Client: The target is BrxF, the P-loop-containing protein of the BREX-3 system from Bacillales, and the design is a 91-residue minibinder.

Target: MNISVLNNLSVKLQNISQLYYKQVYVYEYERGNSVEYFSQANHYPLMNINLLLSERIKTVAQKRRPYKVAEILNELINKVDSEIVCIDYYEMLFEPSLGVNPFDLFTNLSRNKTLIITWRGRIEGDYFIYAEPGHPEYTKYSTKDAIVIK

Starting design: DDDELIDLLEELIDFLEKVKDSSDDDEQRKAKEELIKALKEVKEDEKNGKLDKDKIEKLLDILILIFGRYRNFPPAAFHVLIRLFFLLLDI

Modelled complex:
């Protein structure tokens, strides 16, 4: 648990409702648990995407999965009785066969609810970097539409 | 061809057997051991042409349980686990 990160997160949340995309990425360097702690301390739901998605996508035919992933996430997040939702463990969204971009998904969802999202990959300049070049799951994405807390 | 499943199972088994056991969490150690046992059973059944839907469903349920229990699972294992999960769904 990192007190500086928690204080910064609280400050950023004061005015987040004024943003078009209400998303904050929290860098969980190494084995950080700041988002989990924040979720527990404030009683915000914490979603384990790998778990929740695997349970729902198990019955979806391969060709339908790209359409169902967005639908599943939207249902899961909108059902939550909280204006703020914490998100962790979403490595599954980088699976190429799902045919989705997790950053685009979260950006769209952040219009309706405030998302506090763990980031366990790298940040290089103004880009999120997931995995390594040459890996099927490799993804590079601009941080321009997100608040990033280090 | 039909070896993709065997290759993933072998890769995951080898990785899990080499991961140093943390003495901090008996539940994680037990879950790892159960996963290894299930992976070996599915591998053997696939090699013998005996793999059936019930064994696949059992392994899928164990994988989902692993996704729910492991915050500290090594990153390399996550990618192998996820690929195995989707390969099993498509069988």

How does it sit?

Consultant: Structures and binding changes alike are computational predictions, not lab measurements. The binder uses helices 3 and 4 and the loop between them. Its Phe67, Ile82, Phe85 and Phe86 gather around target Met92, while its Glu57, Asp61 and Asp90 form salt bridges with target Lys58 and Arg65. Each trial mutates the reference, the best design so far.

Client: What happens with I82E and L89Q, both in helix 4?

Consultant: The pair is predicted to be strongly deleterious, leaving no reliable binding pose. Ile82 normally rests against target Glu91, Met92 and Glu95, and Leu89 against target Lys58 and Arg65. A carboxylate between glutamates would plausibly be repelled, though the mutations are not separated.

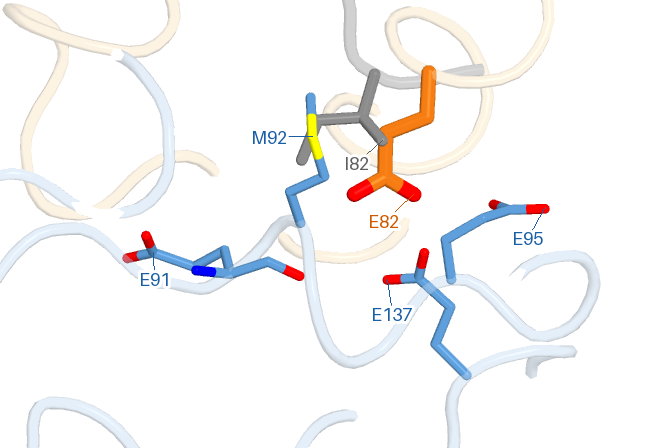
I82E near target Glu91, Met92, Glu95 and Glu137, with the old side chain gray, the new orange and target residues blue. In every panel, a dashed line is a polar contact in that particular model; the text goes by what most predictions agree on, which may be fewer bonds.

Client: And R71K in the loop, with L89I?

Consultant: That is predicted to be neutral. Lys71 still leans on target Tyr89 but lacks the arginine's backbone hydrogen bond there and its salt bridge to target Glu36. Ile89 keeps the leucine's partners, as suits a similar hydrophobe.

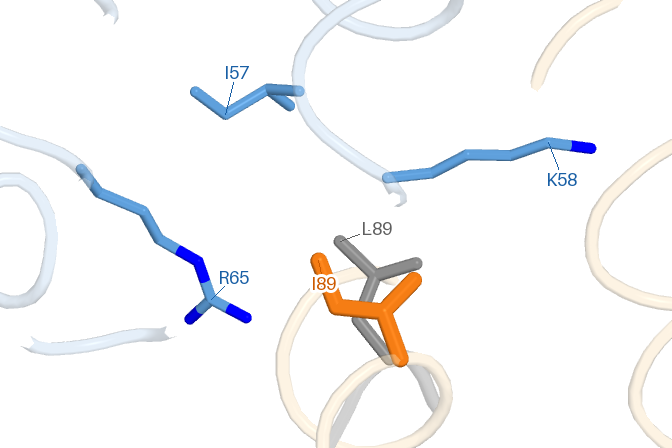
L89I beside target Ile57, Lys58 and Arg65.

Client: What about I64L and G68L in helix 3?

Consultant: The prediction is again neutral. Position 64 shifts its packing from target Ser54 to Leu51, while Leu68, like the glycine, only grazes target Asn48. The added bulk finds little to hold.

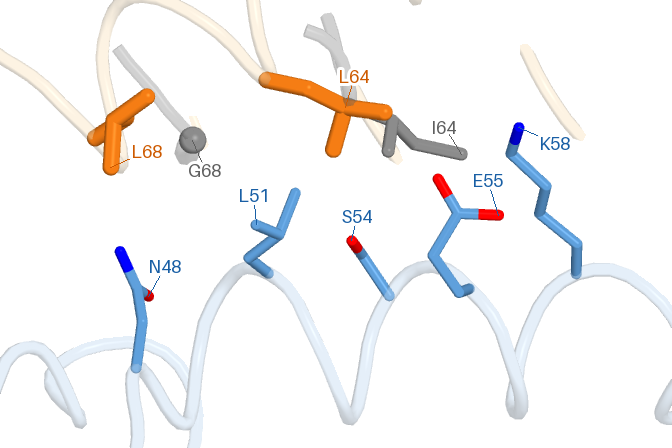
I64L and G68L with target Asn48, Leu51, Ser54, Glu55 and Lys58.

Client: L89R on its own?

Consultant: It is predicted to be deleterious. Arg89 hydrogen-bonds to the backbone of target Lys58 but gives up the leucine's packing on Arg65, and binder Asp61 loses its salt bridge. A positive charge probably sits poorly between these basic target residues.

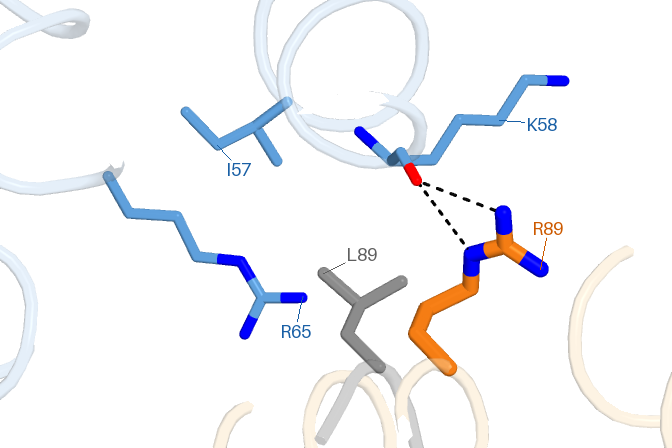
L89R alongside target Ile57, Lys58 and Arg65.

Client: How about R83Q with L89I, in helix 4?

Consultant: This one is predicted to be neutral. Arg83 only skims target Pro136, and Gln83 only skims target Glu95, so little is at stake. Ile89 again lies against target Lys58 and Arg65. The binder's Asp61 salt bridge disappears without apparent cost.

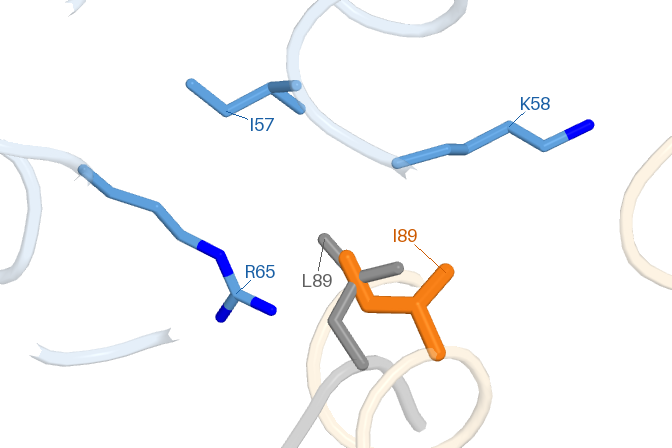
L89I near target Ile57, Lys58 and Arg65.

Client: What do F67L in helix 3 and F86W in helix 4 do?

Consultant: Together they are predicted to be strongly deleterious. Leu67 keeps target Asn50 and Met92 but loses the ring's reach to Leu51 and Ser54. Trp86 retains all the phenylalanine's partners, yet binder Ile82 leaves target Met92. The larger ring may crowd this patch, but either mutation could be responsible.

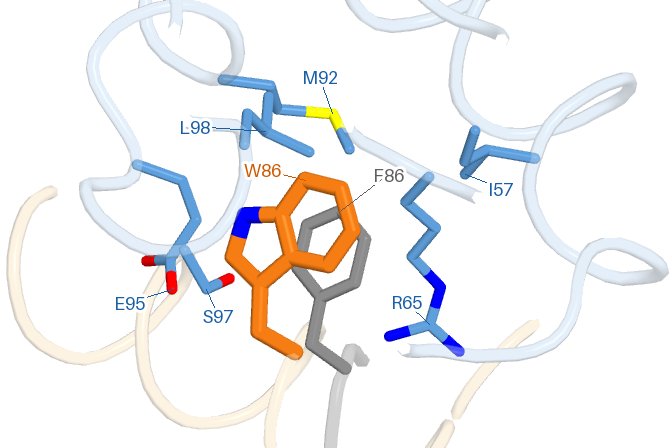
F86W among target Ile57, Arg65, Met92, Glu95, Ser97 and Leu98.

Client: And R69L in helix 3, with L89A?

Consultant: The combination is predicted to be beneficial, and both mutations enter the reference. Position 69 has no lasting target contact before or after, and Ala89 largely withdraws from target Lys58 and Arg65. Elsewhere, binder Pro75 settles on target Tyr130 and Ala131, and binder Phe78 on target Asn50. Helix 4 may seat differently, though neither mutation can be credited alone.

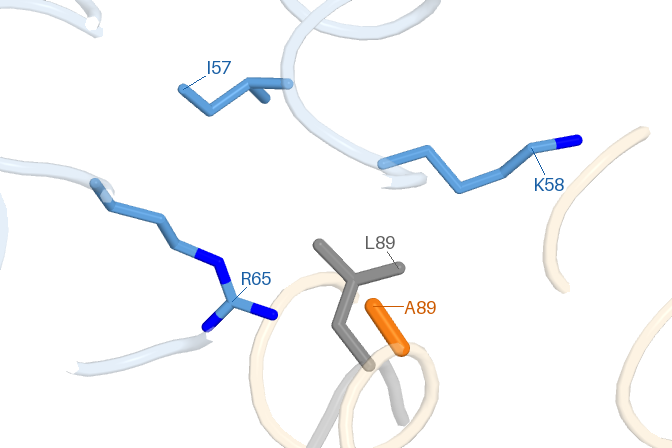
L89A with target Ile57, Lys58 and Arg65.

Client: What about R71W with F86V?

Consultant: The predicted effect is neutral. Trp71 gives up the salt bridge to target Glu36 and most contact with Tyr89, while Val86 is too short to pack on target Ile57, Met92 and Leu98. Binder Tyr70 and Phe85 pick up target Tyr89 and Ile57 respectively, which may compensate.

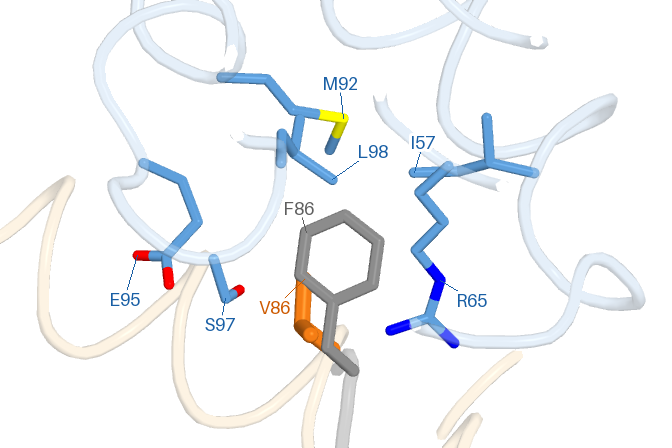
F86V among target Ile57, Arg65, Met92, Glu95, Ser97 and Leu98.

Client: D90E, at the end of helix 4?

Consultant: It is predicted to be neutral. The longer acid keeps the salt bridge to target Arg65 and adds packing and a backbone hydrogen bond at target Gln62. Either length seems to serve.

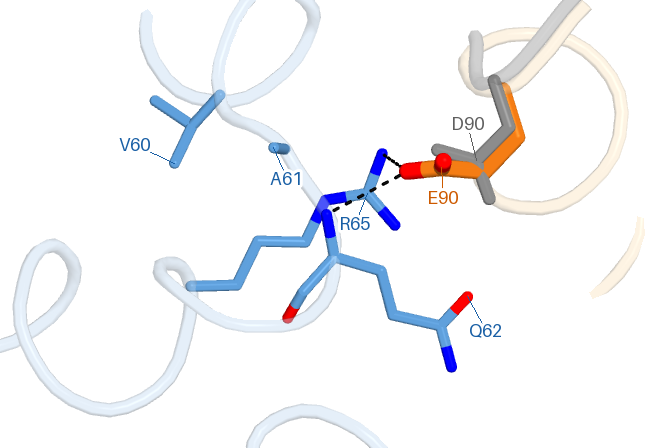
D90E near target Val60, Ala61, Gln62 and Arg65.

Client: And G68K?

Consultant: This mutation is predicted to be beneficial and joins the reference. Glycine hardly reaches target Asn48 and Leu51, whereas lysine packs against Leu51. Binder His79 also moves from target Glu91 and Phe94 to Pro136. Lysine's flexible hydrocarbon stem may make a contact that leucine did not in its earlier pairing.

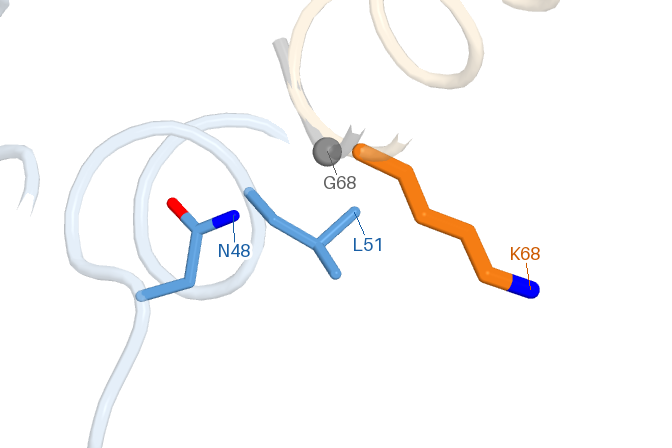
G68K beside target Asn48 and Leu51.

Client: What follows from F73Q in the loop, with R83K?

Consultant: The prediction is deleterious. Gln73 gains a backbone hydrogen bond to target Arg31, where phenylalanine had no stable contact. However, Arg83 forms a salt bridge with target Glu95 in the current reference, and Lys83 scarcely reaches it. That may contribute, as may losing the ring at 73.

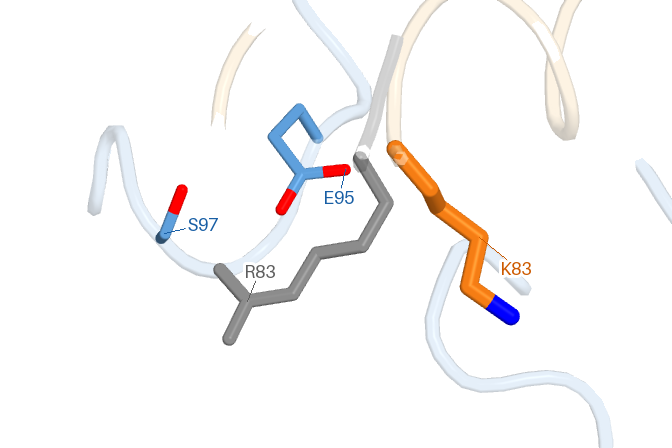
R83K near target Glu95 and Ser97.

Client: And R83K with the loop mutation N72G?

Consultant: That pairing is also predicted to be deleterious. Glycine removes the asparagine's packing on target Arg31, and Lys83 again misses the bridge to target Glu95. The shared R83K is a suspect, but it never appears alone.

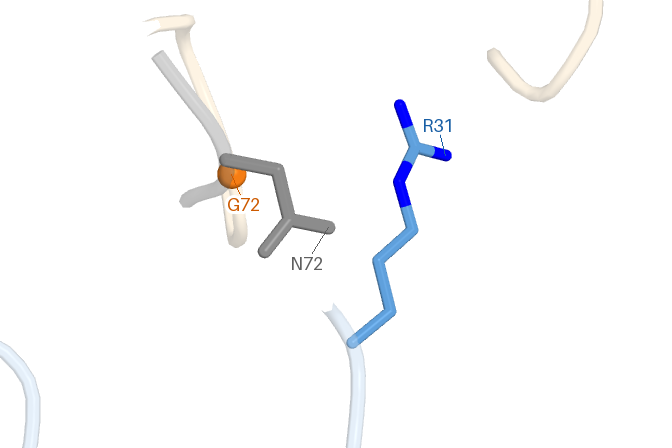
N72G beside target Arg31.

Client: What does I64V do?

Consultant: It is predicted to be neutral. Valine stays on target Ser54 and lets go of Glu55, so a smaller hydrophobe appears sufficient.

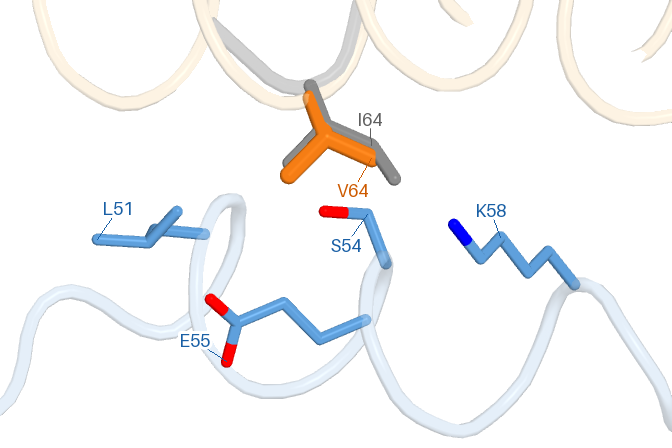
I64V with target Leu51, Ser54, Glu55 and Lys58.

Client: F67M with A76V, in helix 4?

Consultant: The pair comes out neutral in the prediction. Met67 keeps the packing on target Asn50 and Met92 but loses Ser54. Val76 makes a backbone hydrogen bond to target Glu137, which alanine only brushes. Binder Arg83 loses its salt bridge here too, so that bridge is not always needed.

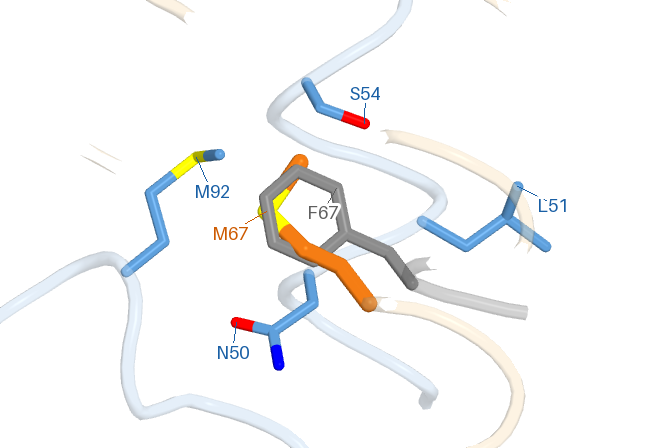
F67M against target Asn50, Leu51, Ser54 and Met92.

Client: How do F85H and D90T fare?

Consultant: They are predicted to be strongly deleterious. Phe85 spans target Ser54, Lys58 and Met92, while the smaller, more polar histidine keeps only Ser54. Thr90 touches target Gln62 but cannot replace the salt bridge to Arg65. Losing both hydrophobic cover and charge pairing could explain the drop, in unknown shares.

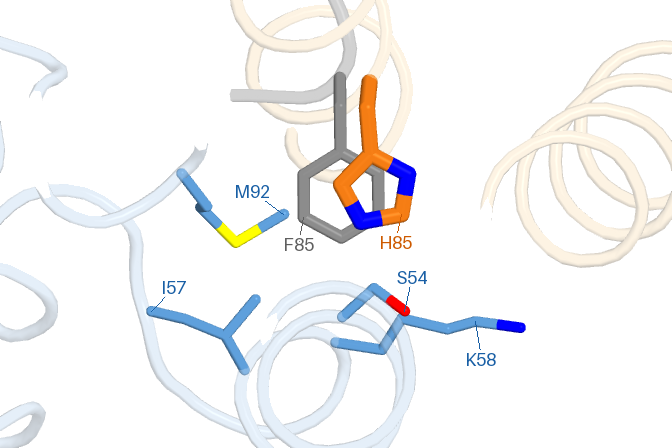
F85H near target Ser54, Ile57, Lys58 and Met92.

Client: And R71K by itself?

Consultant: It is predicted to be neutral. In this reference Arg71 simply lies against target Tyr89, and lysine does the same, so the guanidinium group seems dispensable.

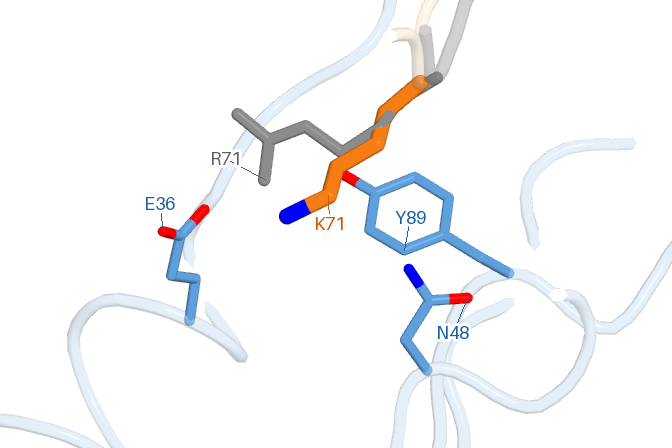
R71K with target Glu36, Asn48 and Tyr89.

Client: What about D61I in helix 3 and F78A in helix 4?

Consultant: The predicted result is deleterious. Ile61 forfeits the salt bridge to target Lys58 and finds no replacement. Ala78 still touches target Glu91, with much less surface than a ring, and binder His79 leaves target Pro136. Since the Asp61 bridge was lost harmlessly before, it may not be the whole explanation.

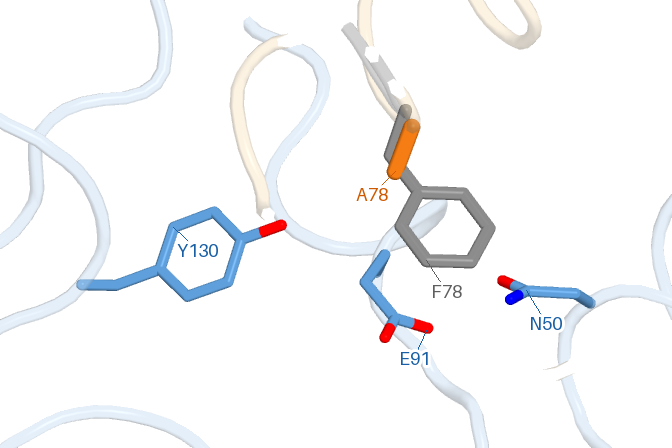
F78A near target Asn50, Glu91 and Tyr130.

Client: And I64K?

Consultant: It is predicted to be deleterious. Lysine trades the isoleucine's packing on target Ser54 and Glu55 for a salt bridge with Glu55, but brings its charge close to target Lys58. The salt bridges of binder Asp61 and Arg83 also vanish. Repulsion and lost packing probably outweigh the new pairing.

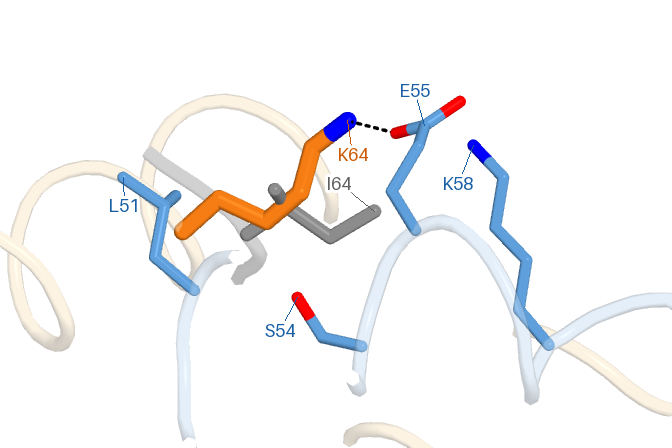
I64K among target Leu51, Ser54, Glu55 and Lys58.

Client: Which design is best overall?

Consultant: The one carrying G68K, R69L and L89A. It is predicted to bind better than the start, with a confidently modelled interface.

Final design: DDDELIDLLEELIDFLEKVKDSSDDDEQRKAKEELIKALKEVKEDEKNGKLDKDKIEKLLDILILIFKLYRNFPPAAFHVLIRLFFLLADI

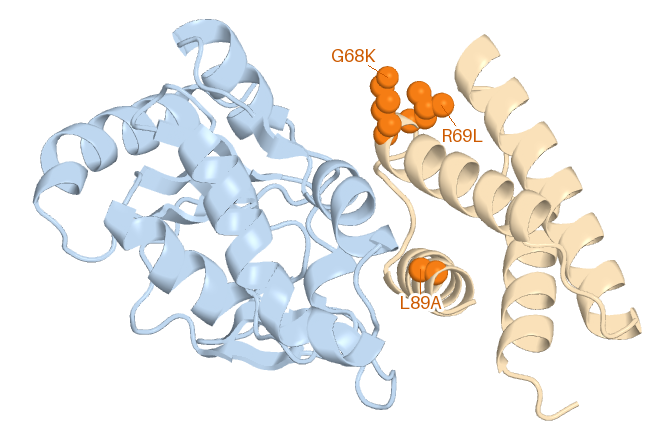
The final complex, with the target pale blue, the binder pale orange and side chains that differ from the start as orange spheres.

Client: So what does this target want from a binder?

Consultant: The predictions favor a hydrophobic cluster around target Met92, supplied by binder Phe67, Ile82, Phe85 and Phe86. Methionine at 67 and valine at 86 are tolerated, each with a companion mutation. Position 64 suits an aliphatic side chain, and Phe78 is worth keeping against target Glu91.

Around that core, they favor acids at binder positions 57, 61 and 90 facing target Lys58 and Arg65, lysine at 68 against target Leu51, and arginine at 83 near target Glu95. Alanine at 89 is favored together with leucine at 69, while position 71 is permissive.

They argue against positive charge at 64 or 89, close to target Lys58. With less certainty, because these come from paired mutations, they also disfavor an acid at 82, histidine at 85, lysine at 83, and leucine at 67 combined with tryptophan at 86.